The target is the acyl carrier protein of polyketide-8 synthase, from Actinomycetes: MAEITDDIRERVKKIVCDILEVEPAELTETTVYTEEFGADSLAVIEILTALEDTLDVSIDQAEAPRMVSLAGIYDVLAEA

The starting design is a minibinder of 94 residues: MSKEEVKELTFKYIKQARRAANKYKDVPEVKEAFESVRELLLNAKRGKRVDVNKWKIAEDKLVSVADKLSKEEIDIAANILLFLAYIIEEQEKQ

The site is mostly helical and rich in acids. The target's Glu21, Asp40, Glu46, Glu52 and Asp53 lie among uncharged residues such as Ile19, Leu42, Ile45 and Thr49, and the binder faces them with its first two helices. All structures here are computed, so every verdict on binding is a prediction from a modeled interface, not a measurement.

Each variant mutates the template, meaning the best binder so far, and is compared with it. Mutations carry forward only when a variant becomes the template.

What does glutamate do in place of Arg19, a first-helix residue that forms a salt bridge with the target's Glu21?

Result: Predicted affinity is much lower, and no reliable bound structure emerges. Turning an attractive pair into two neighboring acids is the likely cause.

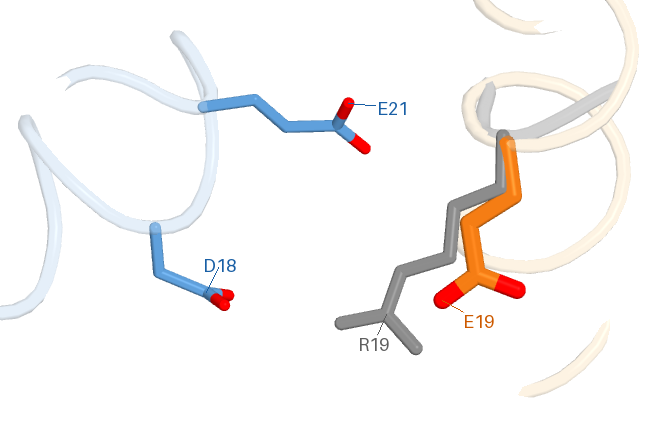
Glutamate (new, orange) in place of Arg19 (old, gray), overlaid on the template's pose beside target Asp18 and Glu21 (blue). Throughout, dashed lines are the polar contacts of just the one model drawn; only those that persist from model to model count as bonds in the text.

On the second helix, Arg38 touches target Leu42 and pairs with Glu46, while Lys45 touches target Thr49 and pairs with Asp53. What happens with lysine in place of Arg38 and alanine in place of Lys45?

Result: This variant is expected to be a stronger binder and becomes the template. Lys38 keeps both partners, while Ala45 only grazes target Thr49. The binder's Lys7 takes over the salt bridge to target Asp53, which may offset that loss. Neither mutation can be credited alone.

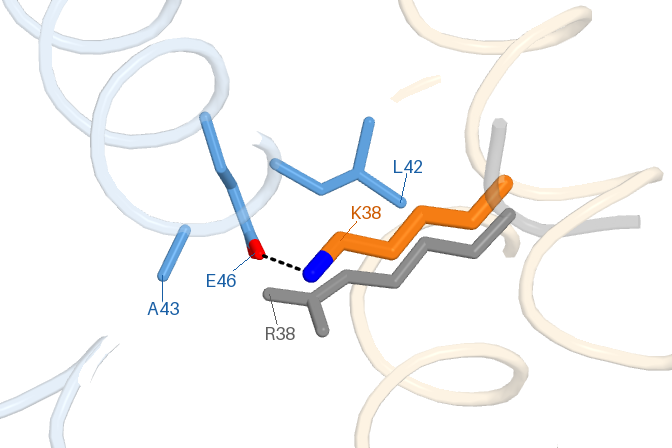
Lysine in place of Arg38, with target Leu42, Ala43 and Glu46.

The second helix's Arg46 rests on target Thr49, pairs with Glu52, and hydrogen-bonds to Gln61 and the backbone of Ile59. How does leucine fare in its place?

Result: Predicted affinity is lower. The binder adopts a different pose, with Leu46 against target Ser41, Leu42 and Ile45. A hydrocarbon side chain cannot make the polar links that probably held the earlier arrangement.

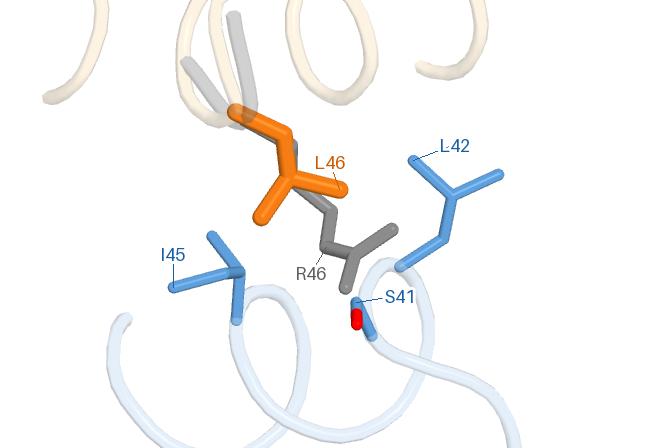
Leucine in place of Arg46 near target Ser41, Leu42 and Ile45, with the template overlaid on the new pose.

In the first helix, Arg18 lies against target Ile19 and bridges Glu21 and Glu46. In the second, the binder's Leu42 meets target Leu42, Glu46 and Thr49. What about proline in place of both Arg18 and Leu42?

Result: A much weaker binder is expected, with no dependable placement on the target. Proline removes both side chains' interactions and may also distort the helices.

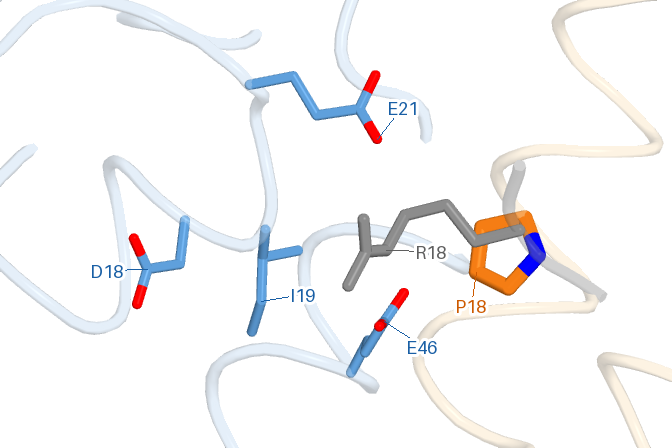
Proline in place of Arg18, overlaid near target Asp18, Ile19, Glu21 and Glu46.

What follows from lysine in place of Glu39, which leans from the second helix onto target Leu42?

Result: Predicted affinity is far lower, and the binding mode is uncertain. The contacts do not explain this, since positive charge might seem to suit an acidic site.

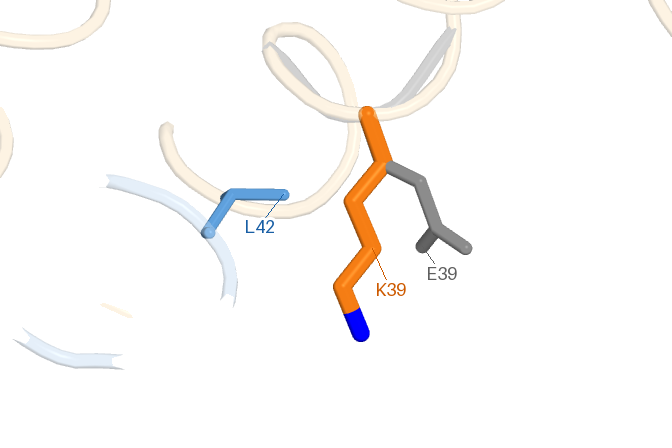
Lysine in place of Glu39, overlaid near target Leu42.

The first helix's Ile14 sits against target Glu46. How does its isomer leucine do in its place?

Result: The variant is expected to be a weaker binder. Leu14 hardly reaches Glu46, and the binder's Glu35 and Lys38 lose packing, although its Arg46 gains a hydrogen bond to target Thr49. Isoleucine's branching close to the backbone may fill this space better.

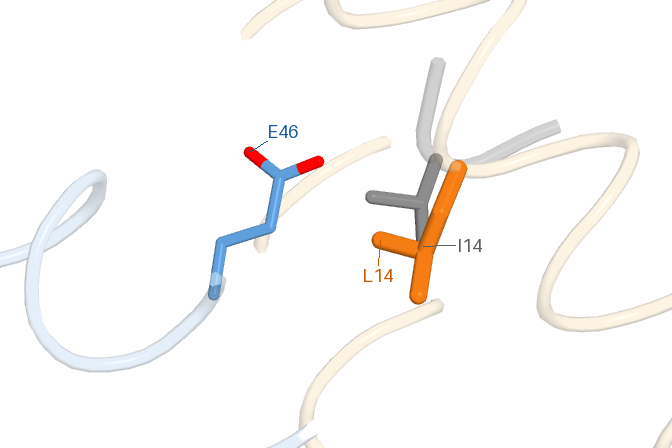
Leucine in place of Ile14, with target Glu46.

What is the effect of isoleucine in place of Phe11, a first-helix residue lying across target Thr49 and Asp53?

Result: Predicted affinity falls sharply, and the complex cannot be modeled with confidence. The flat ring probably covers surface that a smaller, branched side chain cannot.

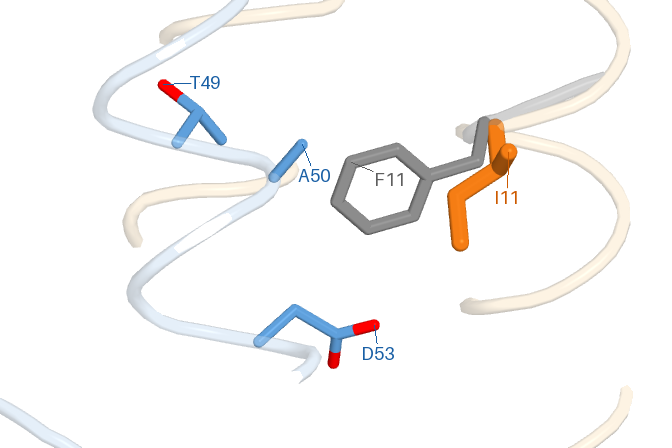
Isoleucine in place of Phe11, overlaid near target Thr49, Ala50 and Asp53.

Further along that helix, Asn22 just brushes target Glu21. What does histidine do in its place?

Result: It is expected to make a much weaker binder, with no clear bound position. The ring may be too bulky, but so slight an original contact explains little.

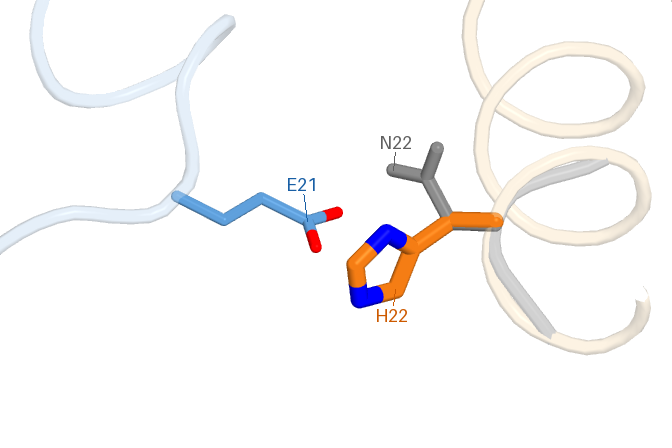
Histidine in place of Asn22, overlaid near target Glu21.

How about glutamine in place of Arg46, the binder's link to target Thr49, Glu52, Ile59 and Gln61?

Result: Predicted affinity is much lower, and no trustworthy pose appears. Glutamine can form hydrogen bonds, but it is shorter and neutral, so it presumably cannot span these partners or replace the salt bridge.

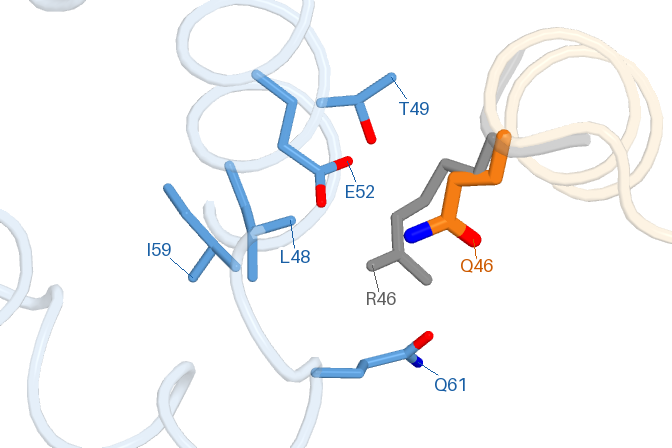
Glutamine in place of Arg46, overlaid near target Thr49, Glu52, Ile59 and Gln61.

What comes of tyrosine in place of Arg18, which touches target Ile19 and pairs with both Glu21 and Glu46?

Result: A far weaker binder is predicted, its placement unresolved. Tyrosine offers packing surface but no positive charge, which this spot between two acids seems to need.

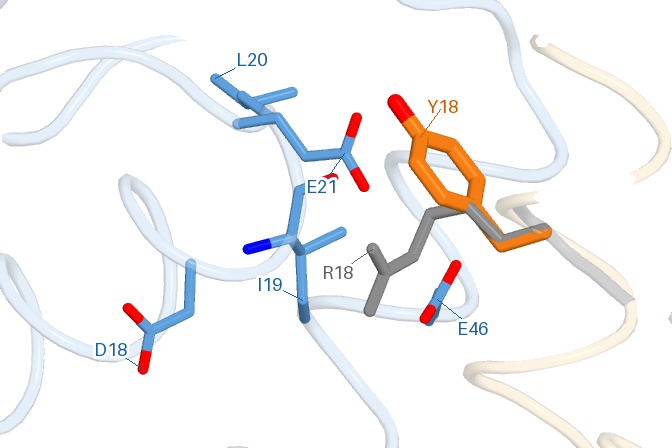
Tyrosine in place of Arg18, overlaid near target Ile19, Glu21 and Glu46.

The binder's Leu42 nestles against target Leu42, Glu46 and Thr49. What if tyrosine stands in its place?

Result: Predicted affinity drops steeply, leaving no credible complex to inspect. A long aromatic side chain may crowd a space that fits leucine.

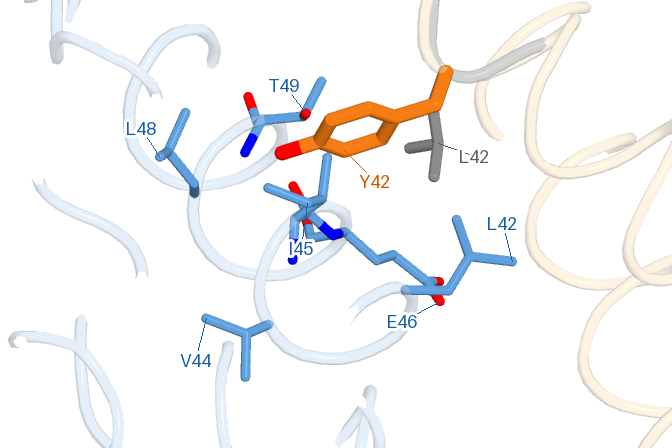
Tyrosine in place of the binder's Leu42, overlaid near target Leu42, Ile45, Glu46 and Thr49.

The binder's Glu35 and Glu39 both touch target Leu42, and Glu35 sits near the like-charged target Asp40. How does leucine in place of each compare?

Result: This variant is expected to be a much weaker binder and finds no convincing pose. Leucines look reasonable beside a hydrophobic residue, so the contacts give no clear reason, and the two effects cannot be separated.

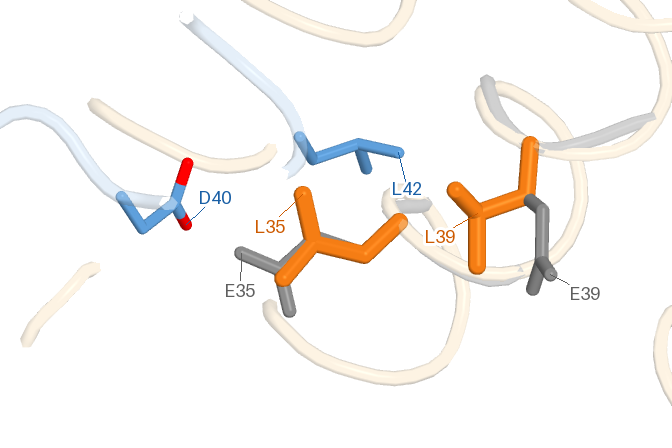
Leucines in place of Glu35 and Glu39, overlaid near target Asp40 and Leu42.

What about tyrosine in place of Arg19, the partner of target Glu21, together with aspartate in place of Leu42, which meets target Leu42, Glu46 and Thr49?

Result: Predicted affinity is far lower, with the bound geometry in doubt. The lost salt bridge, a new acid beside target Glu46, or both could be responsible.

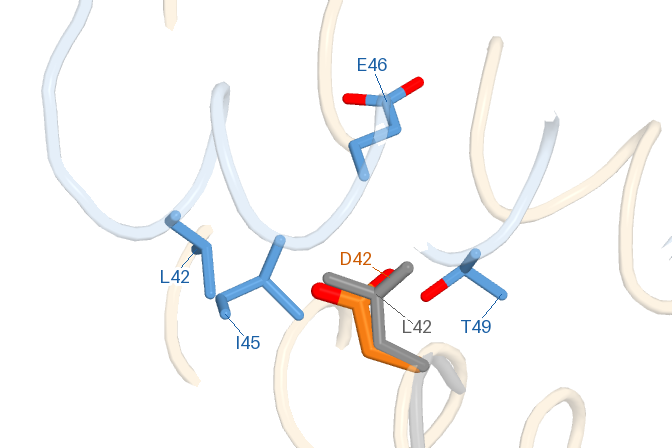
Aspartate in place of the binder's Leu42, overlaid near target Leu42, Ile45, Glu46 and Thr49.

The binder's Glu39 and Leu42 share a neighbor, the target's Leu42. What happens with methionine in place of Glu39 and tyrosine in place of Leu42?

Result: The pair is expected to give a much weaker binder, without a reliable pose. Tyrosine alone fares similarly, so methionine brings no evident rescue.

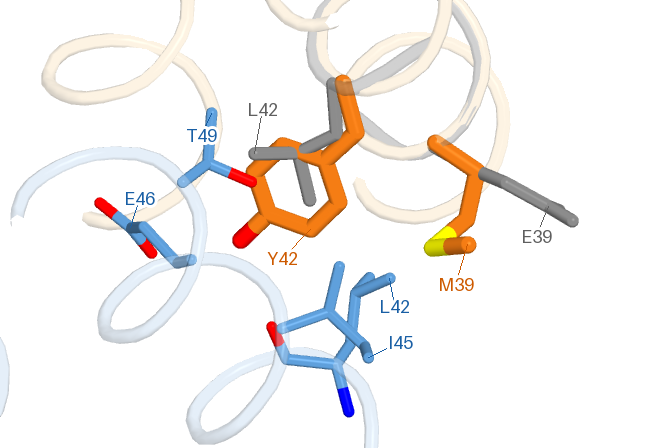
Tyrosine in place of Leu42 and methionine in place of Glu39, overlaid near target Leu42, Ile45, Glu46 and Thr49.

How does arginine fare in place of Asn22, which makes only glancing contact with target Glu21?

Result: Predicted affinity is much lower, and the binder cannot be placed with confidence, despite the chance of a salt bridge. As with histidine, added bulk may be the problem.

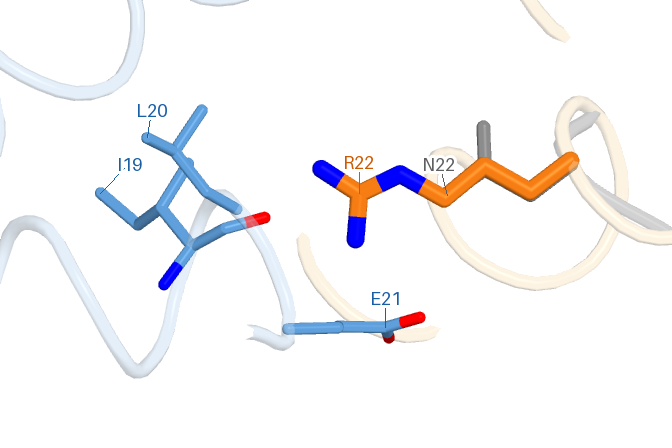
Arginine in place of Asn22, overlaid near target Ile19, Leu20 and Glu21.

What does aspartate do in place of Glu35, the second-helix acid that touches target Leu42 and lies close to Asp40?

Result: Predicted affinity is higher, and this becomes the template. Asp35 keeps the same neighbors, including the like charge, while the binder's Lys31 gains a salt bridge to target Asp40. The shorter side chain may leave room for that pairing.

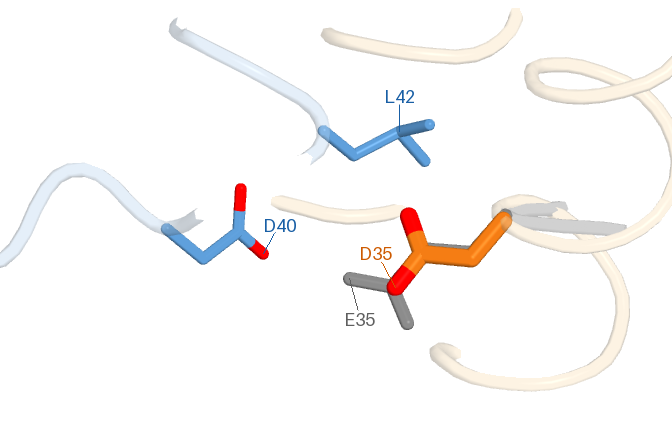
Aspartate in place of Glu35, with target Asp40 and Leu42.

The binder's Arg46 now touches target Leu48 as well as Thr49, Glu52, Ile59 and Gln61. What follows from tyrosine in its place?

Result: A much weaker binder is expected, with no well-defined pose. Like leucine and glutamine, tyrosine lacks the charged tip with several hydrogen-bond donors that this spot appears to favor.

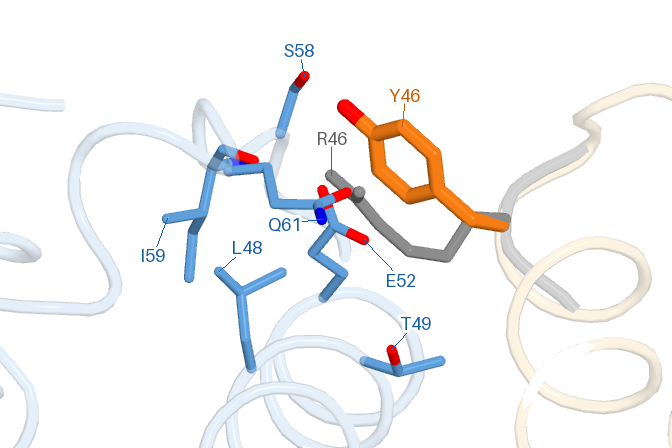
Tyrosine in place of Arg46, overlaid near target Leu48, Thr49, Glu52, Ile59 and Gln61.

How does leucine do in place of Phe11, whose ring rests on target Thr49 and Asp53?

Result: Predicted affinity is far lower, and the arrangement of the complex is unclear. Taken with the isoleucine variant, this suggests that the ring's size and shape matter beyond hydrophobicity alone.

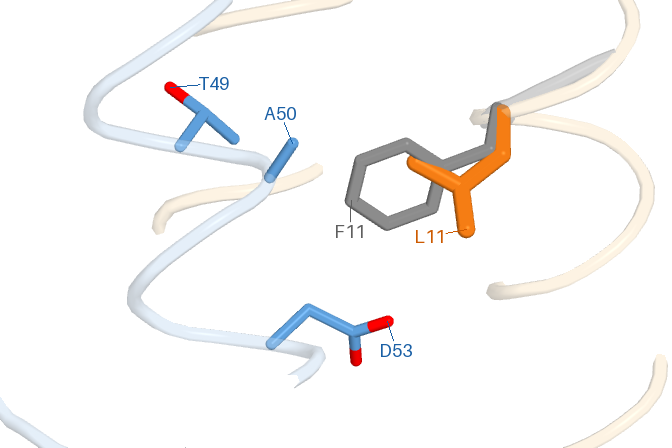
Leucine in place of Phe11, overlaid near target Thr49, Ala50 and Asp53.

The binder's Lys38 lies against target Leu42 and pairs with Glu46. What happens with arginine, the starting residue, in its place?

Result: The variant is expected to be a stronger binder and becomes the template. Arg38 still touches target Leu42 but pairs with Asp40, whereas in the starting design it pairs with Glu46. It may ease the repulsion between target Asp40 and the binder's Asp35. Elsewhere on the binder, Phe11 reaches target Ala50, Arg18 hydrogen-bonds to the backbone of target Ile19, and Arg19 settles against target Glu21, though Leu42 loses touch with target Thr49.

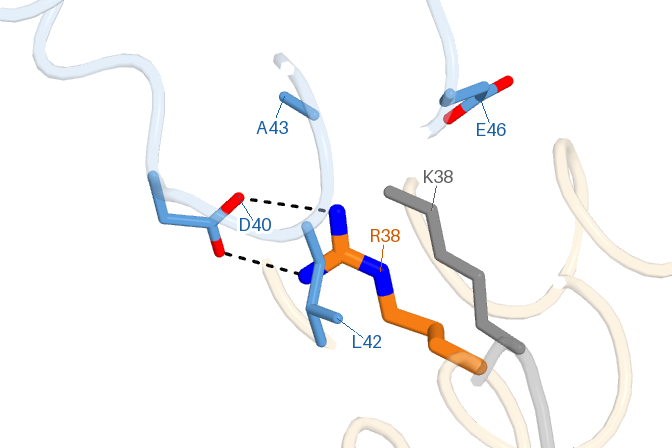
Arginine in place of Lys38, with target Asp40, Leu42, Ala43 and Glu46.

This is the best design overall, with much higher predicted affinity than the start. It differs only by aspartate in place of Glu35 and alanine in place of Lys45: MSKEEVKELTFKYIKQARRAANKYKDVPEVKEAFDSVRELLLNAARGKRVDVNKWKIAEDKLVSVADKLSKEEIDIAANILLFLAYIIEEQEKQ

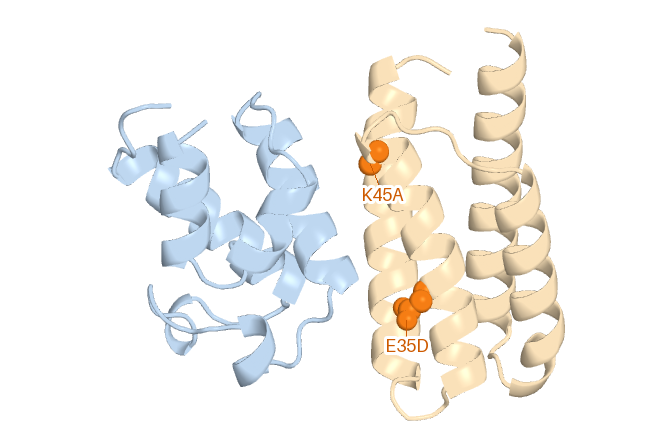
The final complex, with the target pale blue, the binder pale orange and the side chains that differ from the start as orange spheres.

For this target, the predictions favor precisely placed positive charges. The binder's Arg18 sits between target Glu21 and Glu46, with Arg19 also at Glu21. Its Lys31 and Arg38 meet target Asp40, its Lys7 meets target Asp53, and its Arg46 ties together target Glu52, Ile59 and Gln61. Among these charges, the preferred packing residues on the binder are an aromatic Phe11, a beta-branched Ile14 and a medium-sized Leu42. A short acid suits binder position 35, and alanine is accommodated at 45.

The predictions disfavor neutral or acidic replacements for Arg18, Arg19 and Arg46, prolines in the contact helices, larger residues at binder positions 22 and 42, and the tested replacements for Glu39. Even on this acidic surface, they favor positive charge only at particular positions.